Student: How does a small protein cover a site where aromatic and aliphatic side chains lie among charged groups and exposed backbone? It has to bury the greasy parts without leaving polar ones unpaired. The target is an AraC effector-binding domain-containing protein from an unclassified Microbacterium, and the design is a 67-residue minibinder.

Target: MLDARIVERTAFRLIGYAACVPVVSEFRNPHVEAHITALSAENVERLRALGCSEPSGLLQVSTEVDADYAVNSRFTFMVGVALDAAPPAPERLDVIEVPAGKWAVFRTGAPFASAWMDIVSEWFPSHPWRLRPGPSIVTERRPGEQRAATAEVWIPVERA

Starting binder: LFFFFFFSYNIVFYRKLIKEVNKMKEAGVMSPEVRELFKEFIEEAYKDGGPDTWSKFIEKLEKFKKK

A model of the two together, with the target as the first chain:
């Protein structure tokens, strides 16, 4: 059973370490993996401490692709955190501005492949929401209050 | 750090699929059969995906749009 809610956000910022990477046709994107692997644990912990908004904690952020998702199209991938207000300007962090709008927010303790199947094949087909421009966001898994670690998937949506 | 991110990394792949779902809904052909095609594609892509798998999937969806 997929735990879903609609959240409306004011404009906010995502800050972190970004790379422009190519779209690939496989489940795993080695360019994204290389970016994550290159990050130092110290820098990631400092980044985590800067987060002060929703979605909370450490985030994987992927921008939309302007083209028709052809191989070799590129997108920005960021390991980042969310901010509401203008923070002190960290000189070495990339910034993605996120416009105000609505989000479909899915909480899951299941494997991400299983969660994504339900989002694509069950939730979107049966609900009056469609994609709008904006990045897609996955939070890190955090211990749940009671049981398995959970994460959230944030998809920018508008009423269909 | 690495374990947190290792298995959740192709958000763009799933975003492509959501766009296709929206197209099928707009065409009025998002039936249980079409939903099953999305499930089958996701399972196949997880095990052995590639460009040919995507192209075959899109061909199947296009046939439903023709009525």
């Amino acid at each position: 059973m997929l735990d879903a809610r609609i959240v409306e956000r004011t404009a906010f910022r995502l800050i972190g370490y970004a790379a422009c990477v190519p779209v690939v046709s496989e489940f795993r994107n080695p360019h994204v993996e290389a970016h994550i692997t290159a990050l130092s644990a110290e820098n990631v912990e400092r980044l985590r401490a800067l987060g002060c908004s929703e979605p909370s904690g450490l985030l994987q952020v992927s921008t939309e692709v302007d083209a028709d998702y052809a191989v070799n199209s590129r997108f920005t991938f960021m390991v980042g955190v969310a901010l509401d207000a203008a923070p002190p300007a960290p000189e070495r962090l990339d910034v993605i501005e996120v416009p105000a709008g609505k989000w479909a927010v899915f909480r899951t303790g299941a494997p991400f492949a299983s969660a994504w199947m339900d989002i694509v094949s069950e939730w979107f087909p049966s609900h009056p929401w469609r994609l709008r421009p904006g990045p897609s966001i996955v939070t890190e898994r955090r211990p749940g209050e009671q049981r398995a670690a959970t994460a959230e998937v944030w998809i920018p949506v508008e009423r269909a | 750090l690495f374990f947190f991110f290792f298995f959740s990394y192709n958000i763009v792949f799933y975003r492509k699929l959501i766009k296709e779902v929206n197209k099928m809904k707009e065409a009025g052909v998002m039936s249980p059969e079409v939903r099953e095609l999305f499930k089958e594609f996701i399972e196949e892509a997880y095990k052995d995906g590639g460009p040919d798998t995507w192209s075959k999937f899109i061909e199947k969806l296009e046939k439903f749009k023709k009525k």

Tutor: Each step makes a mutation in the parent, meaning the best design so far. All structures and changes in binding here are computed, with no measurement to confirm them.

Student: Binder I18, in helix 1, rests against target F124 and L131. Does the I18T variant bind more tightly than the parent?

Tutor: No, predicted binding is far weaker, so the parent stays. T18 still meets both residues. Binder Y14 gains target V120, but binder I11 loses Q60 and R15 loses its hydrogen bond to the target's G134 backbone. Threonine probably fills this hydrophobic spot poorly and brings a hydroxyl that is costly to bury.

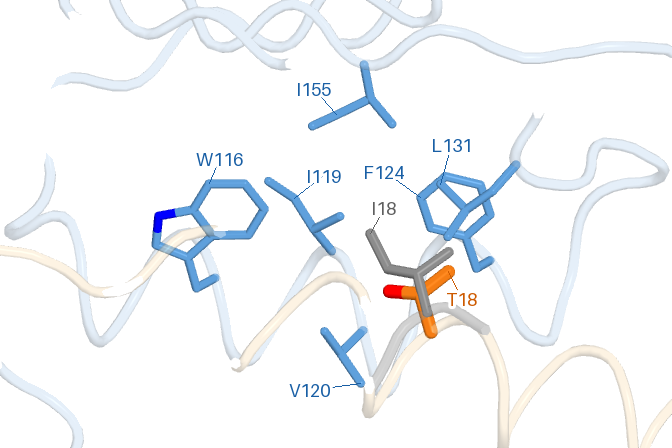
I18T near target F124 and L131, with the old side chain gray, the new one orange and target residues blue. These views use one predicted model apiece and draw its polar contacts as dashes; only those that persist from model to model count as bonds in the text.

Student: S8, in the binder's opening loop, hydrogen-bonds to target Q60 and touches F112. What happens to affinity with S8G?

Tutor: Predicted affinity holds steady, and the mutation is left behind. G8 only grazes target R28 and E33, and binder F13 loses target F27. The serine's hydrogen bond seems to add little, perhaps because water is an equally good partner.

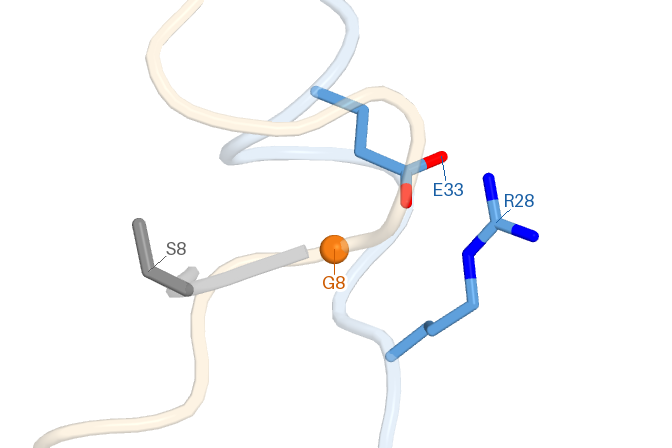
S8G near target R28 and E33, with the old binder overlaid on the new pose.

Student: L1, at the binder's tip, touches target V44. Is L1M a stronger binder?

Tutor: No, it is expected to bind about as well, so leucine stays. M1 finds no lasting contact, which suggests a mobile chain end that contributes little.

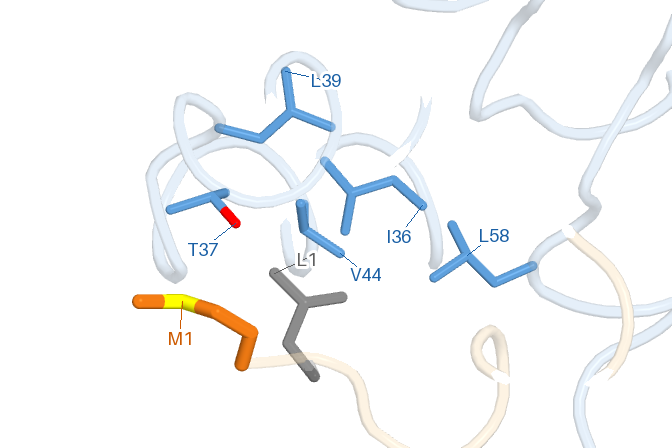
L1M with target I36, V44 and L58.

Student: Y14, in binder helix 1, lies against target F27 and W116. Were the binder to carry Y14N, how would it fare?

Tutor: Worse than the parent, by prediction, so tyrosine stays. N14 touches target W116 and V120 but not F27. Binder F7 gains target V138, while I11 loses target Q60. A small polar amide probably cannot replace a broad ring among aromatic neighbours.

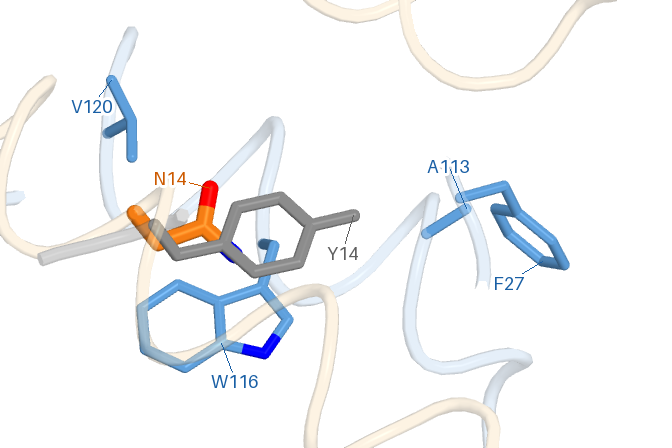
Y14N with target F27, W116 and V120.

Student: I11, in the same helix, contacts target Q60, S62, W116, S136 and V138. Is the effect of I11V positive, negative or null?

Tutor: Null, as modelled, and it isn't kept. V11 retains target S62 and W116, and binder N10 gains a hydrogen bond to the target's V24 backbone. Valine is still branched and hydrophobic, which may preserve the packing that matters.

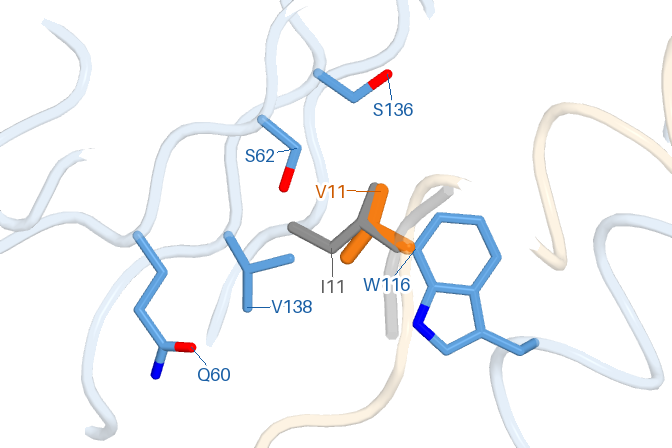
I11V with target Q60, S62, W116, S136 and V138.

Student: A45, in binder helix 2, just brushes target F27. Up, down or flat: how does A45M affect binding?

Tutor: The prediction is flat, and the parent stands. M45 only skims target S25 and F27, while binder S8 and I11 lose their contacts with target Q60. The longer side chain apparently finds no pocket to fill.

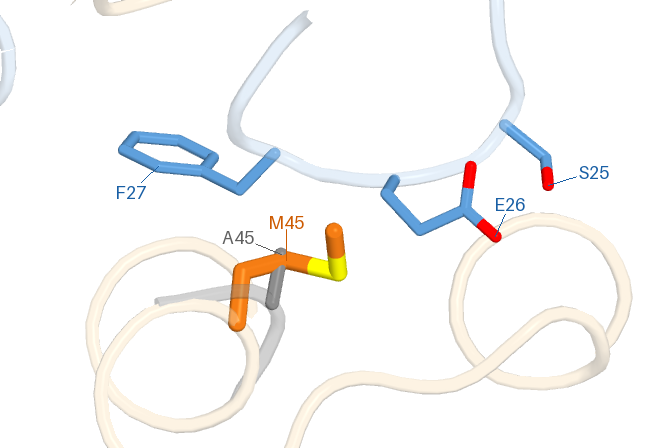
A45M with target S25, E26 and F27.

Student: R35, also in helix 2, forms a salt bridge with target E122 and leans on P125. Does R35Y bind more tightly?

Tutor: No, computed binding is far weaker, and arginine stays. The variant cannot be placed reliably on the target, so its contacts are unknown. Tyrosine has no positive charge to pair with target E122, a plausible cause, though only an inference.

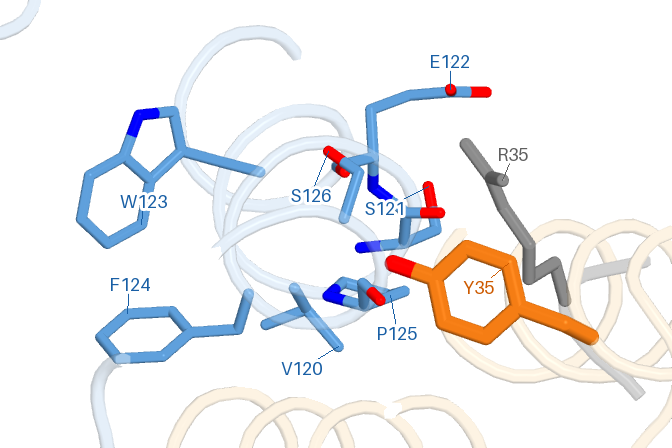
R35Y near target E122 and P125, with the variant overlaid on the earlier design's pose.

Student: F5, in the opening loop, sits against target I36, L58 and Q60. What happens to affinity when F5D is introduced?

Tutor: It holds steady in the prediction, so the parent is unchanged. D5 touches target F112 instead, and binder F7 picks up target F27. The loop may rearrange enough to offset the missing ring.

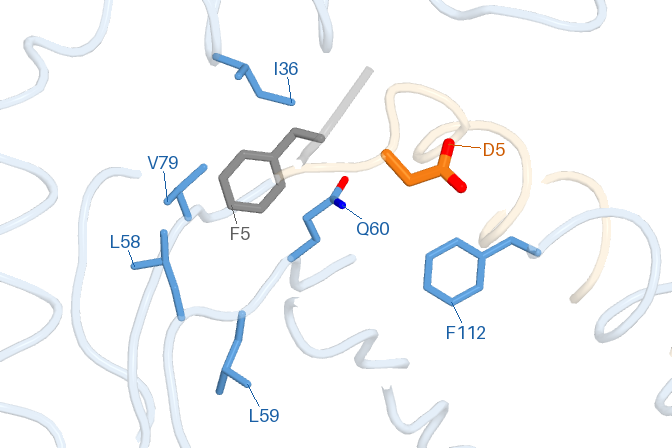
F5D with target I36, L58, Q60 and F112.

Student: R15, in binder helix 1, touches target E64 and hydrogen-bonds to S136 and the backbone of R132 and G134. Is R15L a stronger binder?

Tutor: Yes, it is predicted to be stronger, and it becomes the parent. L15 nestles against target Y69 and S136. Binder N10 gains target R28, while S8 loses its bond to target Q60 and I11 loses target Q60 and S62. Arginine's hydrogen bonds may not repay the cost of stripping water from its charge, whereas leucine sits cheaply beside an aromatic ring.

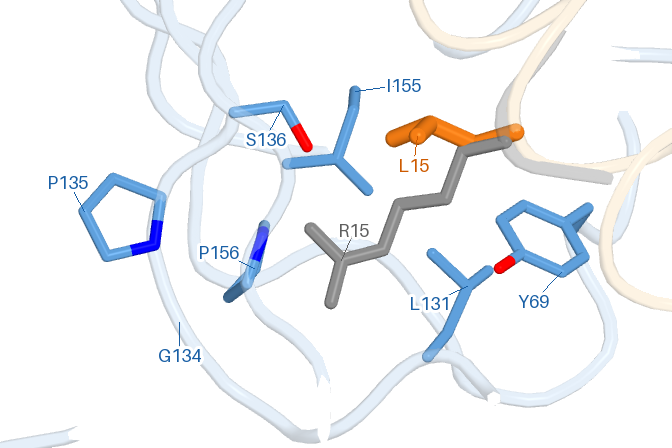
R15L with target Y69, L131, G134 and S136.

Student: In this new parent, binder A45 still hardly reaches target F27. How would A45M fare here?

Tutor: It is expected to be on par with the parent, and isn't adopted. M45 again just brushes target S25 and F27, so the added bulk probably buries little surface.

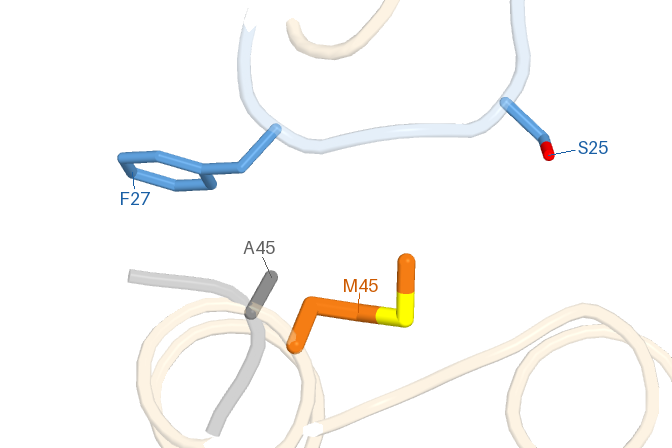
A45M with target S25 and F27.

Student: Binder S8 now simply rests on target F112. Is the effect of S8G positive, negative or null?

Tutor: The computed effect is null, so serine stays. G8 makes a backbone-to-backbone hydrogen bond with target N29. With either parent, the loop seems able to do without this side chain.

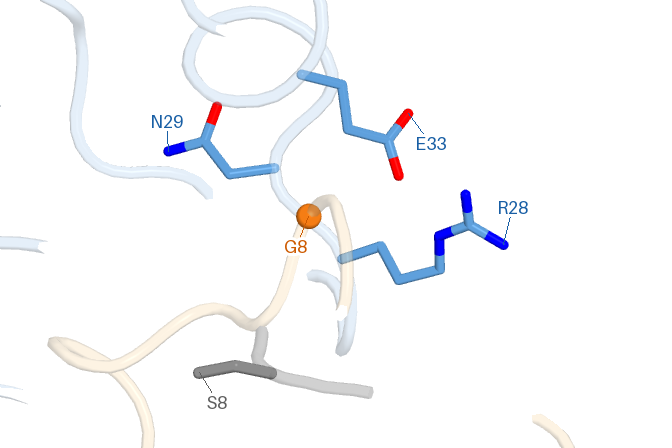
S8G near target R28, N29 and E33, with the old binder overlaid on the new pose.

Student: F2, in the opening loop, has no stable partner on the target. Up, down or flat for F2Y?

Tutor: Flat, by prediction, and it isn't carried forward. Y2 makes only glancing contact with target R48, so the added hydroxyl probably remains mostly in water.

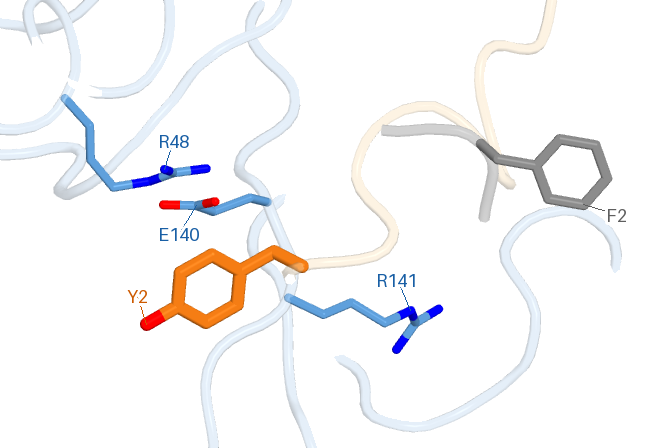
F2Y near target R48, E140 and R141, with the old binder overlaid on the new pose.

Student: V12, near the start of binder helix 1, contacts target V23, V65, Y69 and F75. Does V12P bind more tightly?

Tutor: No, modelled binding is essentially unchanged, and valine stays. P12 meets target S62, V65 and F75, while binder F5 gains target L59 and I11 regains target S62. Proline is often tolerated in a helix's first turn, and its nonpolar ring may stand in for valine.

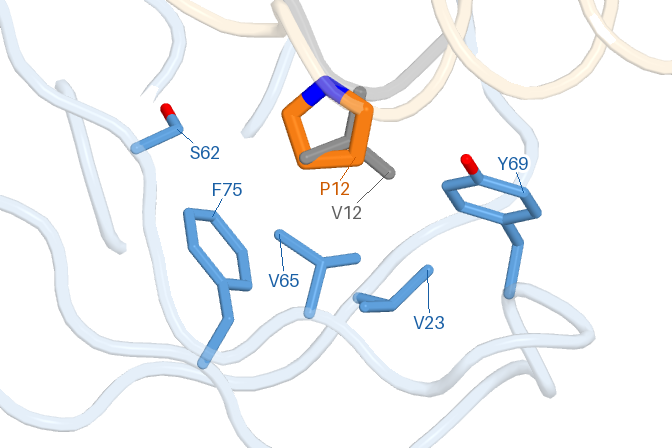
V12P with target V23, S62, V65, Y69 and F75.

Student: G49, in the loop after binder helix 2, lightly touches target E26 and F27. What happens to affinity with G49P?

Tutor: Predicted affinity holds steady, so glycine remains. P49 rests on target E26, and binder F2 gains target I36. These contacts may be too peripheral to matter.

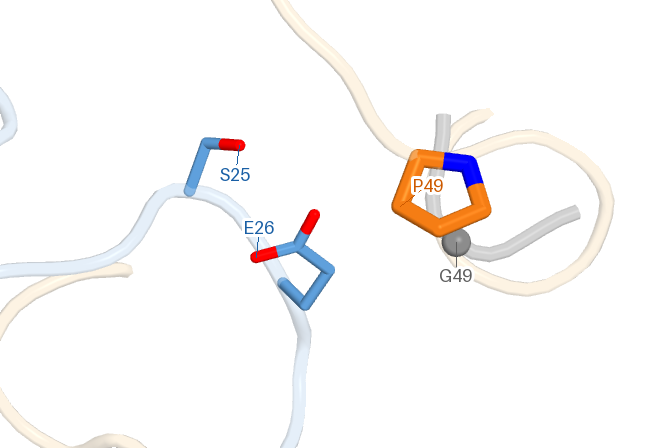
G49P near target S25 and E26, with the old binder overlaid on the new pose.

Student: Binder F7, in the opening loop, makes no persistent target contact in this parent. Is F7L a stronger binder?

Tutor: No, it is predicted to bind about as well, and is set aside. L7 has no settled partner either, so the swap probably leaves little to gain or lose.

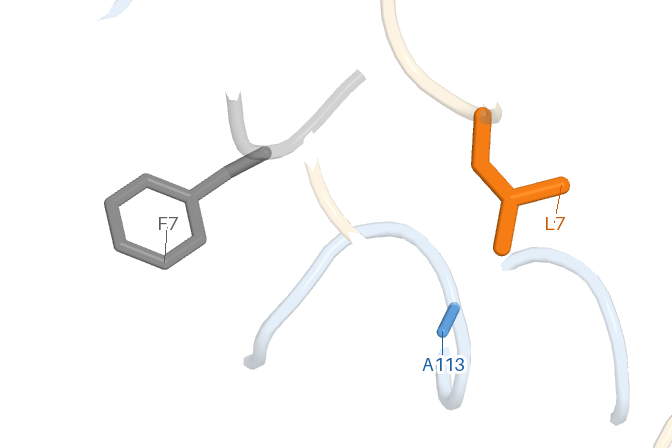
F7L near target A113, with the old binder overlaid on the new pose.

Student: Binder L1 now only grazes target V44 and L58. Were the binder to carry L1S, how would it fare?

Tutor: Likely on par with the parent, according to the prediction, so leucine stays. S1 has no regular contact, while binder F2 takes up target V44 and F6 reaches target Q60. As with methionine, the identity of this end residue seems unimportant.

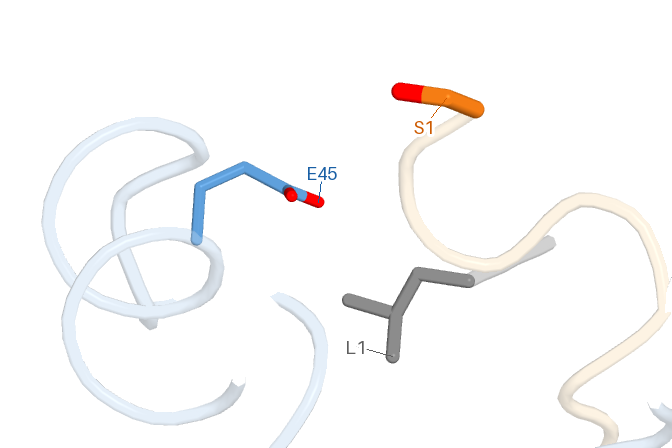
L1S near target E45, with the old binder overlaid on the new pose.

Student: Binder F5 lies against target I36, Q60 and V79 in this parent. Is the effect of F5D here positive, negative or null?

Tutor: Positive, as computed, and the variant becomes the parent. D5 touches target F112. Binder F3, F6 and F7 gain target L58, F27 and F112 respectively, while N10 loses target R28. Aspartate may favor a loop arrangement that engages the neighbouring rings. The same mutation is neutral without R15L, though, and the contacts don't clearly explain the difference.

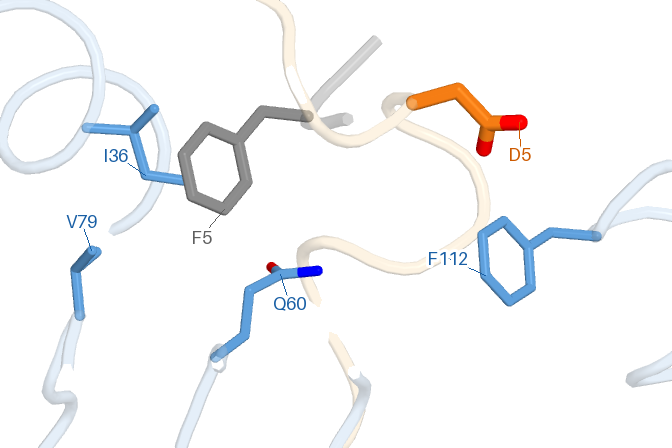
F5D with target I36, Q60, V79 and F112.

Student: Which design comes out best overall?

Tutor: F5D/R15L, which is predicted to bind better than the start and has a confidently modelled interface.

Its sequence: LFFFDFFSYNIVFYLKLIKEVNKMKEAGVMSPEVRELFKEFIEEAYKDGGPDTWSKFIEKLEKFKKK

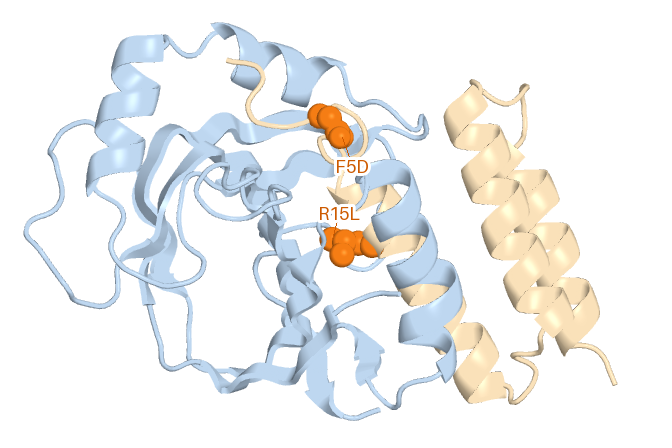
The final complex, with the target pale blue, the binder pale orange and the F5D/R15L side chains as orange spheres.

Student: So what does this target want from a binder?

Tutor: The predictions favor a hydrophobic face on helix 1. Binder I18 fits against target V120, F124 and L131, the ring of Y14 against target F27, W116 and V120, and L15 against target Y69, L131 and S136. That suggests a sizeable aliphatic side chain at 18, an aromatic one at 14, and leucine over arginine at 15. Positions 11 and 12 tolerate the nonpolar replacements tried.

Polar contacts surround that face. Binder R35 and K39 pair with target E122, binder E26 with target R130, and binder K19 with target D68, while binder N10, N22 and K25 hydrogen-bond to target backbone. Only R35 is tested among these, and its result favors keeping the positive charge.

Student: And what should a designer avoid?

Tutor: The predictions argue against small polar residues at binder positions 14 and 18, and against tyrosine at 35. They show no benefit from the changes at 1, 2, 7, 8, 45 or 49. They favor aspartate at 5 only alongside L15, so avoid assuming that a mutation neutral in one parent stays neutral in the next.